Engineer: The target is a transposase from Klebsiella.

Target sequence: MKHNDFKRLVMQEMANGAVRFKVVCIDKEISLCWTNAQGFLCNSILYTVKRSRMSQCERRRLQMYRLWLKNEIP

Starting binder: SSEEEEEEERAFKLMKEFMEMLRWLKKNGSPKAVRMFLRLMRLLDQIIEIAEKDEPSASDKRRMKRLEKQFAKIANEFRPEMIKAIKKSQ

Predicted complex (target, then binder):
């Protein structure tokens, strides 16, 4: 499943007064949730885990990303 | 692309978007904003790792809830730092 441009969405919503950002995982679907300036509950799907197995190539890319992330955290 | 290629791209696309946000924050935000976003990236990655399990344990589910709570706390502290970065970039 594809999602919208995350950077643009977050920047626009935060600039417009959105609050109470969180993530929830329900039934293999990870969503970003927030309350907009009008008080409405909003969400956008960040990631959907499918039951198909992750390929060796994708697994290796995630391993490299996770190693990179460790080195970036002080 | 094929269905298999689309599945392989889902995690890579999210990682690319987060890396682009991090790059933007390094240019426009404070060191505090960068550190907070990195914590959010790692918290989300740990949540994804648990979500990818076929049969998560009860311990995994409890850890998931703790990670979600930590994410929410950091995200709400990060919000004012992001707003400062947006103003600086304009």
């Amino acid at each position: 499943m594809k999602h919208n441009d995350f950077k643009r969405l977050v920047m626009q919503e935060m600039a417009n007064g959105a609050v109470r950002f969180k993530v929830v995982c329900i039934d293999k679907e990870i969503s970003l949730c927030w309350t907009n300036a009008q008080g409405f509950l909003c969400n956008s799907i960040l990631y959907t885990v499918k039951r198909s197995r992750m390929s060796q190539c994708e697994r290796r890319r995630l391993q490299m990303y996770r190693l990179w992330l460790k080195n970036e955290i002080p | 692309s094929s269905e298999e290629e689309e599945e392989e791209e889902r995690a890579f696309k999210l990682m690319k978007e987060f890396m682009e946000m991090l790059r933007w924050l390094k240019k426009n935000g404070s060191p505090k904003a960068v550190r907070m976003f990195l914590r959010l990236m790692r918290l989300l990655d740990q949540i994804i790792e648990i979500a990818e399990k076929d049969e998560p344990s009860a311990s995994d589910k409890r850890r998931m809830k703790r990670l979600e709570k930590q994410f929410a706390k950091i995200a709400n502290e990060f919000r004012p730092e992001m707003i400062k970065a947006i103003k600086k970039s304009q």

Analyst: The structures and outcomes discussed here are computed by a model, so they are plausible predictions that no measurement has confirmed.

Engineer: The first step is E9F/R42K, in the binder's first and second helices. What happens?

Analyst: The model finds the binder more likely to bind, so both substitutions are kept. R42 rested against target L69; K42 also reaches P74 and hydrogen-bonds to the backbone of E72. Binder position 9, previously without a steady contact, now only grazes target R61. The lysine seems the likelier contributor, though neither change is tested alone.

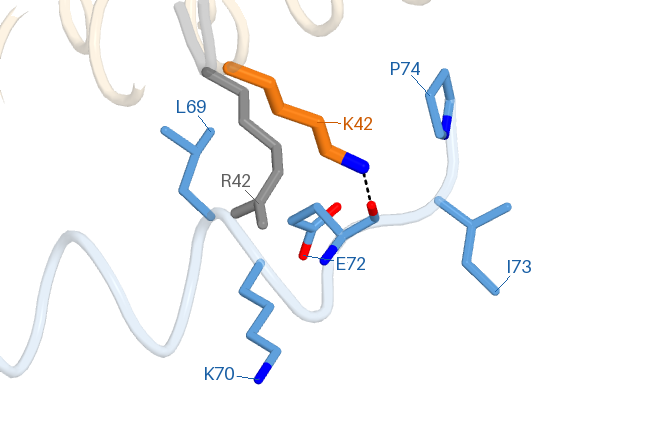
R42K beside target L69, E72 and P74, with the old side chain gray, the new one orange and target residues blue. These views use one predicted model apiece and draw its polar contacts as dashes; some don't hold up in repeat predictions, and the text doesn't count them.

Engineer: What about E8D/I86W, in the first and third helices?

Analyst: That is less likely to bind, by the model, and is dropped. Binder E8 only brushed target R61, while the shorter D8 sits near target E58, where like charges may repel. W86 keeps the isoleucine's contact with target M11 and adds A15, but the extra surface brings the pair no net benefit.

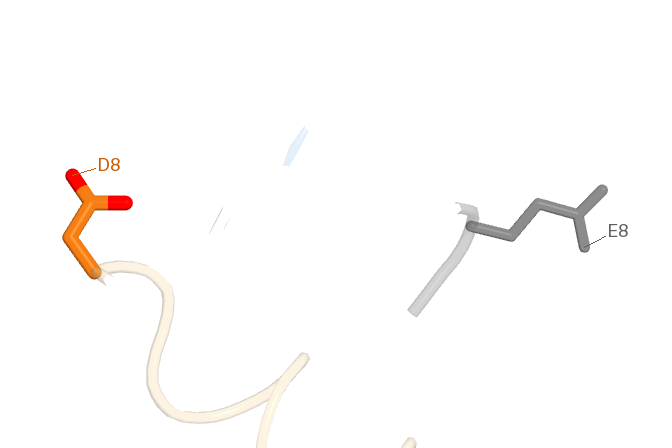
E8D, with the old binder laid onto the new pose and no target residue near enough to draw.

Engineer: And F12V/K16D, both in the first helix?

Analyst: Binding becomes more likely in the model, and this is now the best design so far. K16 had no steady partner, whereas D16 forms a salt bridge with target R61. The smaller V12 lies against target E58, where F12 touched L62, and binder M15 gains contact with R61. Placing an acid beside that arginine plausibly helps, though the valine may share the credit.

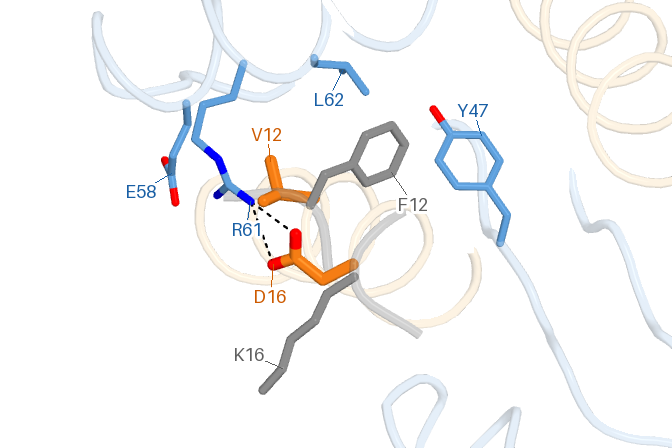
F12V and K16D with target Y47, E58, R61 and L62.

Engineer: How does E5D/E17Q fare, in the same helix?

Analyst: It is about as likely to bind, by the model, so it is not kept. Binder position 5 has no steady contact either way. Q17 preserves the glutamate's hydrogen bond to the backbone of target F6 and adds one to that of N4, suggesting that the charge is dispensable.

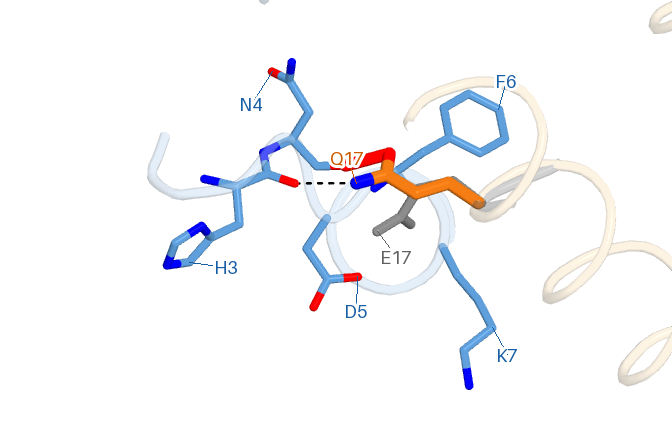
E17Q beside target N4, D5 and F6.

Engineer: Next is Q46E/D54E, in the second helix and the following loop.

Analyst: The predicted chance of binding hardly moves, and neither is adopted. Binder position 46 stays clear of the target. D54 skimmed target K28, and the longer E54 makes a salt bridge with R51. Meanwhile binder R35 and L38 lose target P74, which may offset that gain.

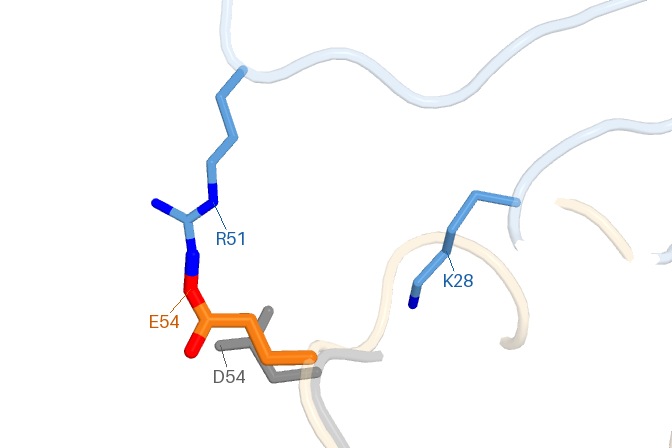
D54E with target K28 and R51.

Engineer: What does F18H/A75L do, in the first and third helices?

Analyst: The model makes it far less likely to bind, and it is discarded. H18 still touches target F6, as F18 did, and adds a hydrogen bond to Y65. L75 extends the alanine's contact with target F21 to M14. However, binder E17 loses its side-on contact with F6, and M21 loses V10. A polar ring may suit this hydrophobic patch poorly, or the leucine may crowd its site.

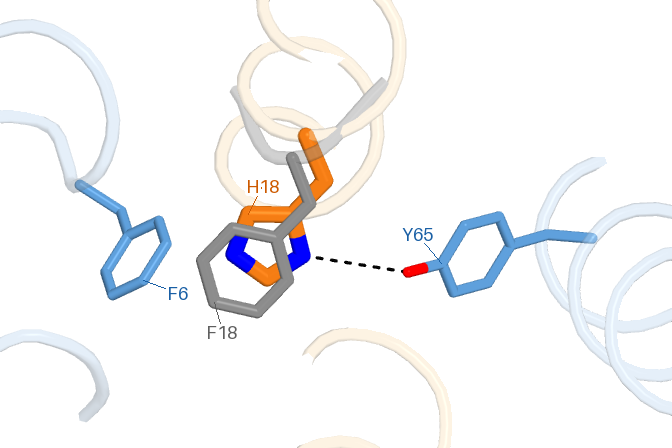
F18H with target F6 and Y65.

Engineer: And K13L/F71S, in those same helices?

Analyst: Predicted binding is less likely, so the pair is dropped. The ring of F71 covered target K22 and V23; S71 hydrogen-bonds to the V23 backbone and stays against that residue, but loses K22. L13 gives up the lysine's contact with target N4 and just brushes H3. Lost coverage at either site could be responsible.

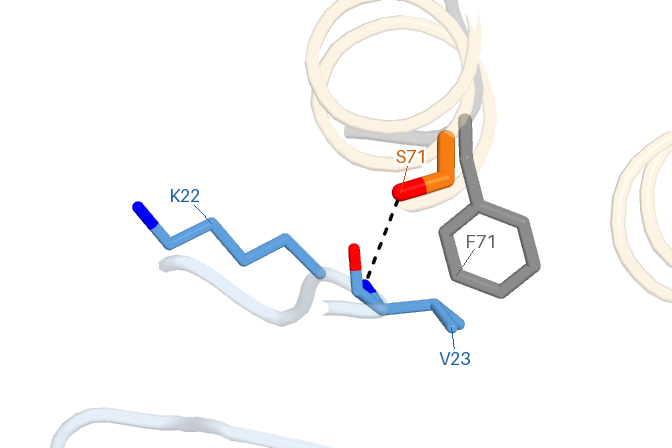
F71S beside target K22 and V23.

Engineer: How about E8L/E17D, in the first helix?

Analyst: This binder is less likely to bind, by the model, and is set aside. L8 trades a hydrogen bond to target S52 for contact with R53. D17 loses the bond to the target's F6 backbone and sits near the like charge of D5. Since glutamine was tolerated at 17, reach may matter there, although L8 could also explain the decline.

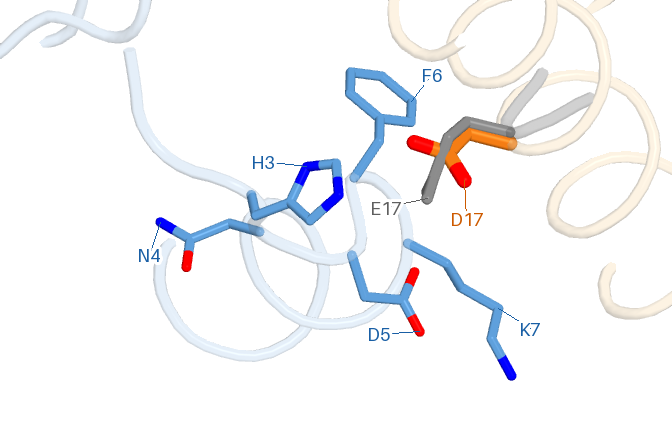
E17D beside target N4, D5 and F6.

Engineer: What comes of R10K/N76Y, in the first and third helices?

Analyst: The model sees no real difference in the likelihood of binding, and neither is kept. R10 had no steady contact, and K10 only grazes target Y47. Y76 loses the asparagine's faint contacts with target R20 and F21. Both positions appear peripheral.

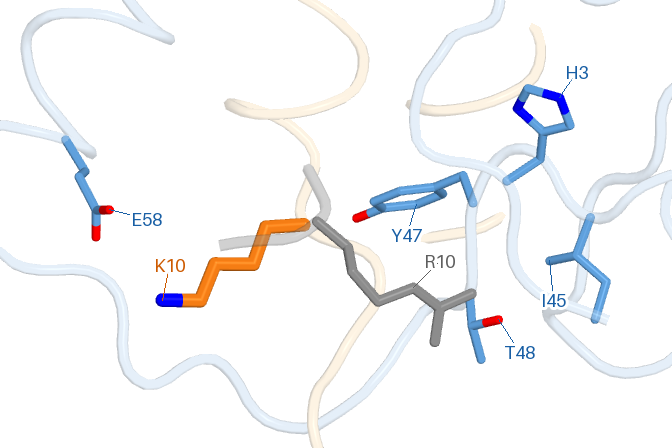
R10K with nearby target residues, including Y47 and T48.

Engineer: And L38V/K53E, in the second helix and the loop after it?

Analyst: It is neither more nor less likely to bind in the model, so the design stays as it is. V38 keeps the leucine's contact with target E72 but loses P74. Binder position 53 hydrogen-bonds to target K28 through its backbone, which probably explains why it tolerates a reversed charge.

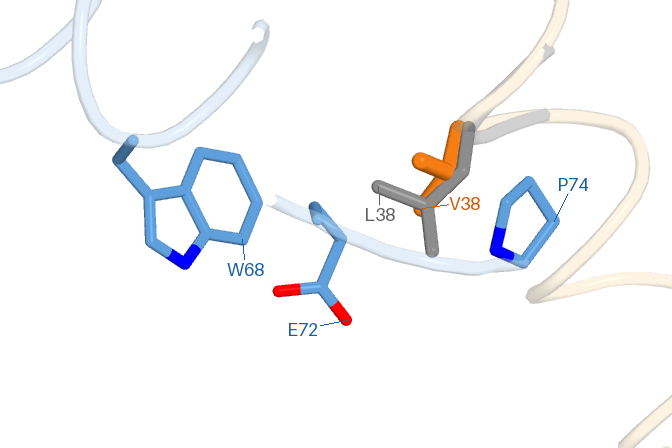
L38V with target W68, E72 and P74.

Engineer: What about E7D/V12I, in the first helix?

Analyst: Predicted binding is essentially unchanged, and the pair is left behind. Binder position 7 shifts from a glancing contact with target T48 to one with K50. I12 keeps the valine's contact with target E58 and adds R61, so either branched side chain seems to fit.

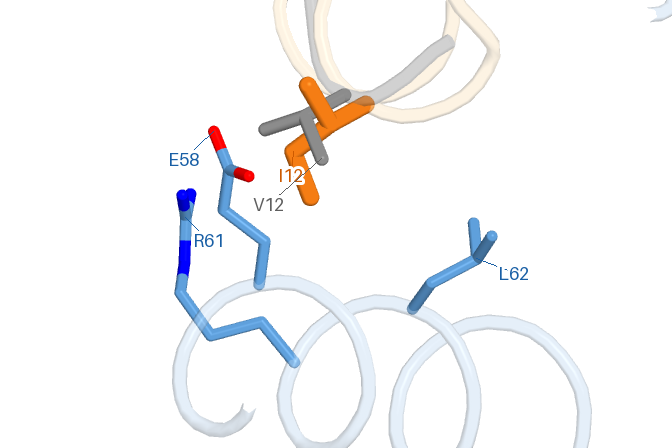
V12I with target E58, R61 and L62.

Engineer: Now R79F/M82A, both in the third helix?

Analyst: By the model, binding is far less likely, and both are rejected. R79 lay along target M14 and V19 and hydrogen-bonded to the backbone of A18. F79 keeps the first two and adds F21, but its ring cannot donate that bond. M82 touched target M11 and M14, while A82 reaches only M14. The missing bond, the reduced hydrophobic contact or both may be the cause.

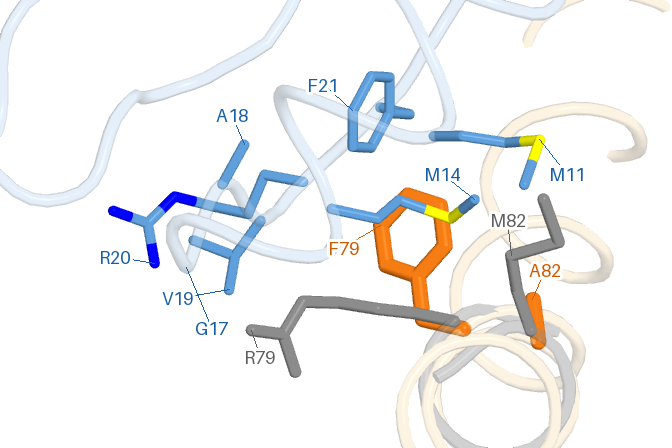
R79F and M82A with target residues including M11, M14, A18, V19 and F21.

Engineer: How does L44V/I48W do, in the second helix?

Analyst: Its modelled chance of binding is about the same, so it is not carried forward. L44 lightly touched target V23, I30 and L46, and V44 grazes just V23. W48 retains the isoleucine's contacts with target I30 and Y47 and adds L62, while binder E52 loses its hydrogen bond to Y47. There seems to be room for a large ring, without net gain.

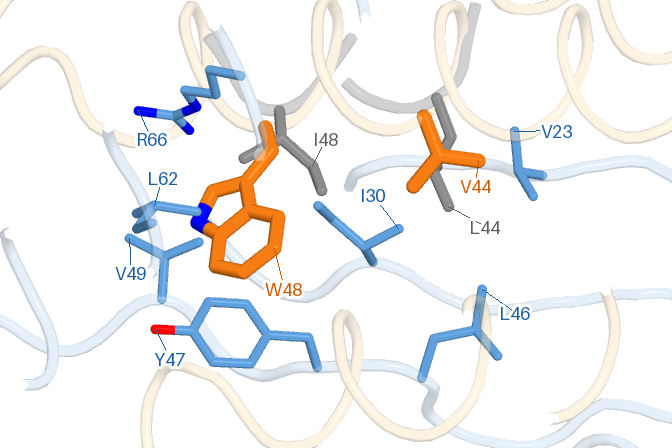
I48W and L44V with target residues including V23, I30, Y47 and L62.

Engineer: And E5S/K53G, in the first helix and the loop?

Analyst: The model rates binding about equally likely, and neither is retained. Binder position 5 again has no steady contact. Even glycine at 53 keeps the backbone hydrogen bond to target K28, supporting the idea that this side chain contributes little.

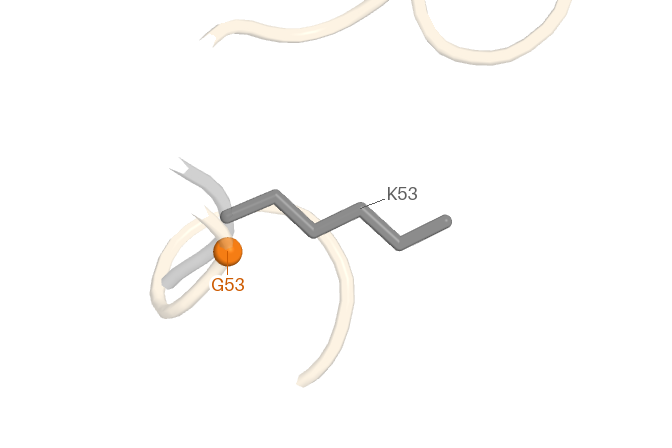
K53G, with no target residue close enough to draw.

Engineer: What happens with V12G/D16Q, in the first helix?

Analyst: The design becomes less likely to bind, by the model, so V12 and D16 stay. G12 loses contact with target E58, neutral Q16 loses the salt bridge to R61, and binder M15 also lets go of R61. This fits a useful role for the aspartate, but glycine can destabilize a helix too.

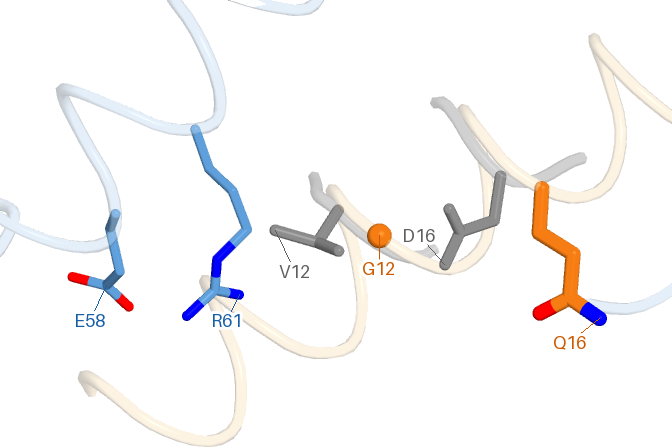
V12G and D16Q with target E58 and R61.

Engineer: What about E4Y/E52M, in the first and second helices?

Analyst: The predicted likelihood of binding falls sharply, and the pair is discarded. E52 made a hydrogen bond to target Y47 and a salt bridge to R66. M52 can make neither, though it keeps contact with V49 and adds M54 and L62. Y4 meets target R53, where E4 grazed S52. The Y47 bond also vanished with L44V/I48W at no evident cost, so the salt bridge is the stronger suspect, with Y4 not excluded.

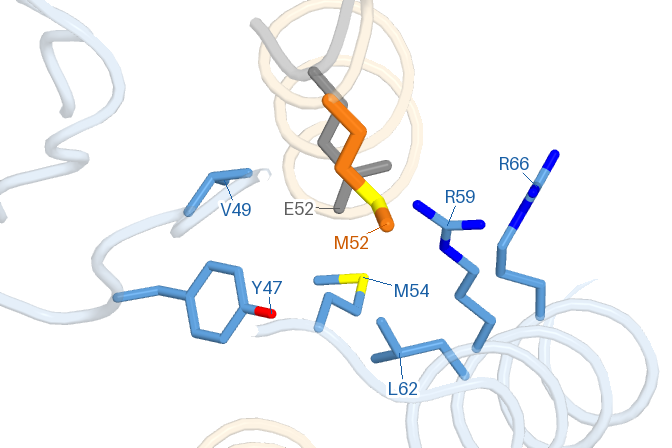
E52M with target residues including Y47, V49, M54, L62 and R66.

Engineer: And E17Q/N76D, in the first and third helices?

Analyst: The model's verdict on binding stays level, so neither is adopted. This time Q17 hydrogen-bonds to the backbone of target N4 in place of F6, while still touching F6. D76, like the asparagine, only skims target R20 and F21. Glutamine again looks acceptable at 17.

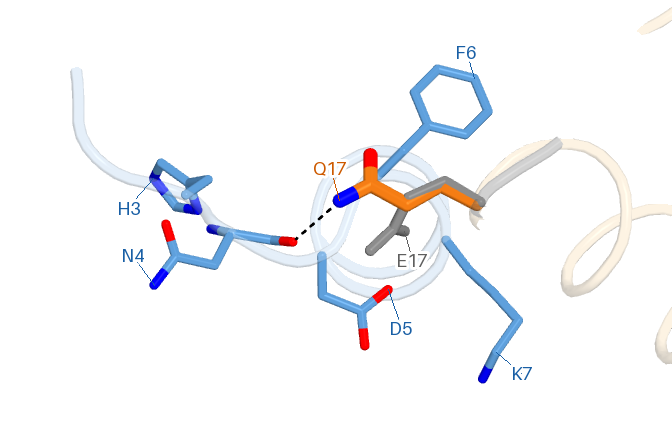
E17Q with target N4, D5 and F6.

Engineer: How does E8Y/K42T fare, in the first and second helices?

Analyst: It is less likely to bind, by the model, and is dropped. K42 hydrogen-bonded to the backbones of target L69 and E72 and lay against P74; the short T42 has no steady contact. Y8 exchanges the hydrogen bond to target S52 for contact with E58, and binder E49 loses its salt bridge to K70. The lysine's reach probably matters, though every replacement of E8 has also come in a losing pair.

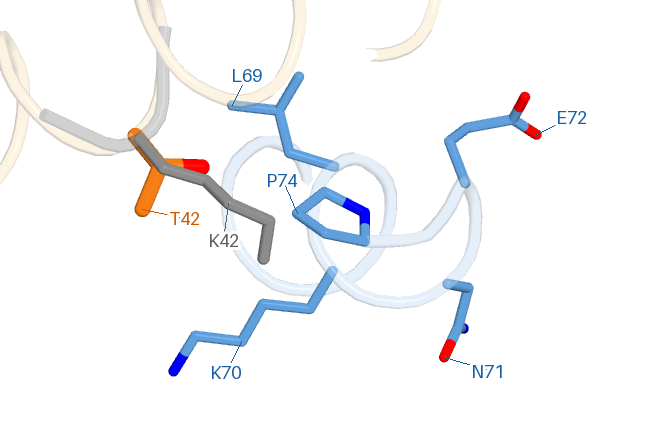
K42T with target residues including L69, E72 and P74.

Engineer: Which design comes out best overall?

Analyst: The one carrying E9F/F12V/K16D/R42K. The model finds it more likely to bind than the start and is confident in its interface.

Final binder: SSEEEEEEFRAVKLMDEFMEMLRWLKKNGSPKAVRMFLRLMKLLDQIIEIAEKDEPSASDKRRMKRLEKQFAKIANEFRPEMIKAIKKSQ

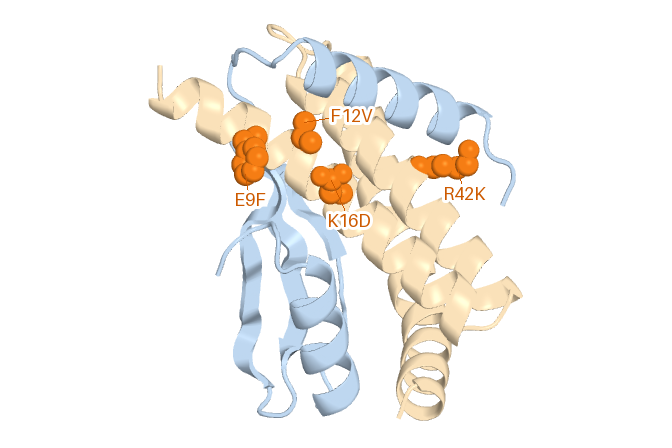
The whole final complex, with the target pale blue, the binder pale orange and side chains that differ from the start as orange spheres.

Engineer: So what does this target want from a binder?

Analyst: The predictions favor broad hydrophobic coverage secured by well-placed polar groups, though paired substitutions leave each position's share uncertain. In the best design, binder F18 covers target F6, F71 covers K22 and V23, and M82 meets M11 and M14. Binder M15, M19 and M41, never varied, surround target Y65.

Acids at binder positions 16 and 52 pair with target R61 and R66. Long, basic K42 and R79 reach the target's backbone, and E8 reaches its S52. Position 17 suits glutamate or glutamine, and 12 suits valine or isoleucine, while 5, 53 and 76 appear permissive.

The predictions argue against shrinking those hydrophobic side chains or making them polar, removing the salt bridges, and placing short acids near target D5 or E58. Added bulk that merely touches more of the target brings no predicted gain here.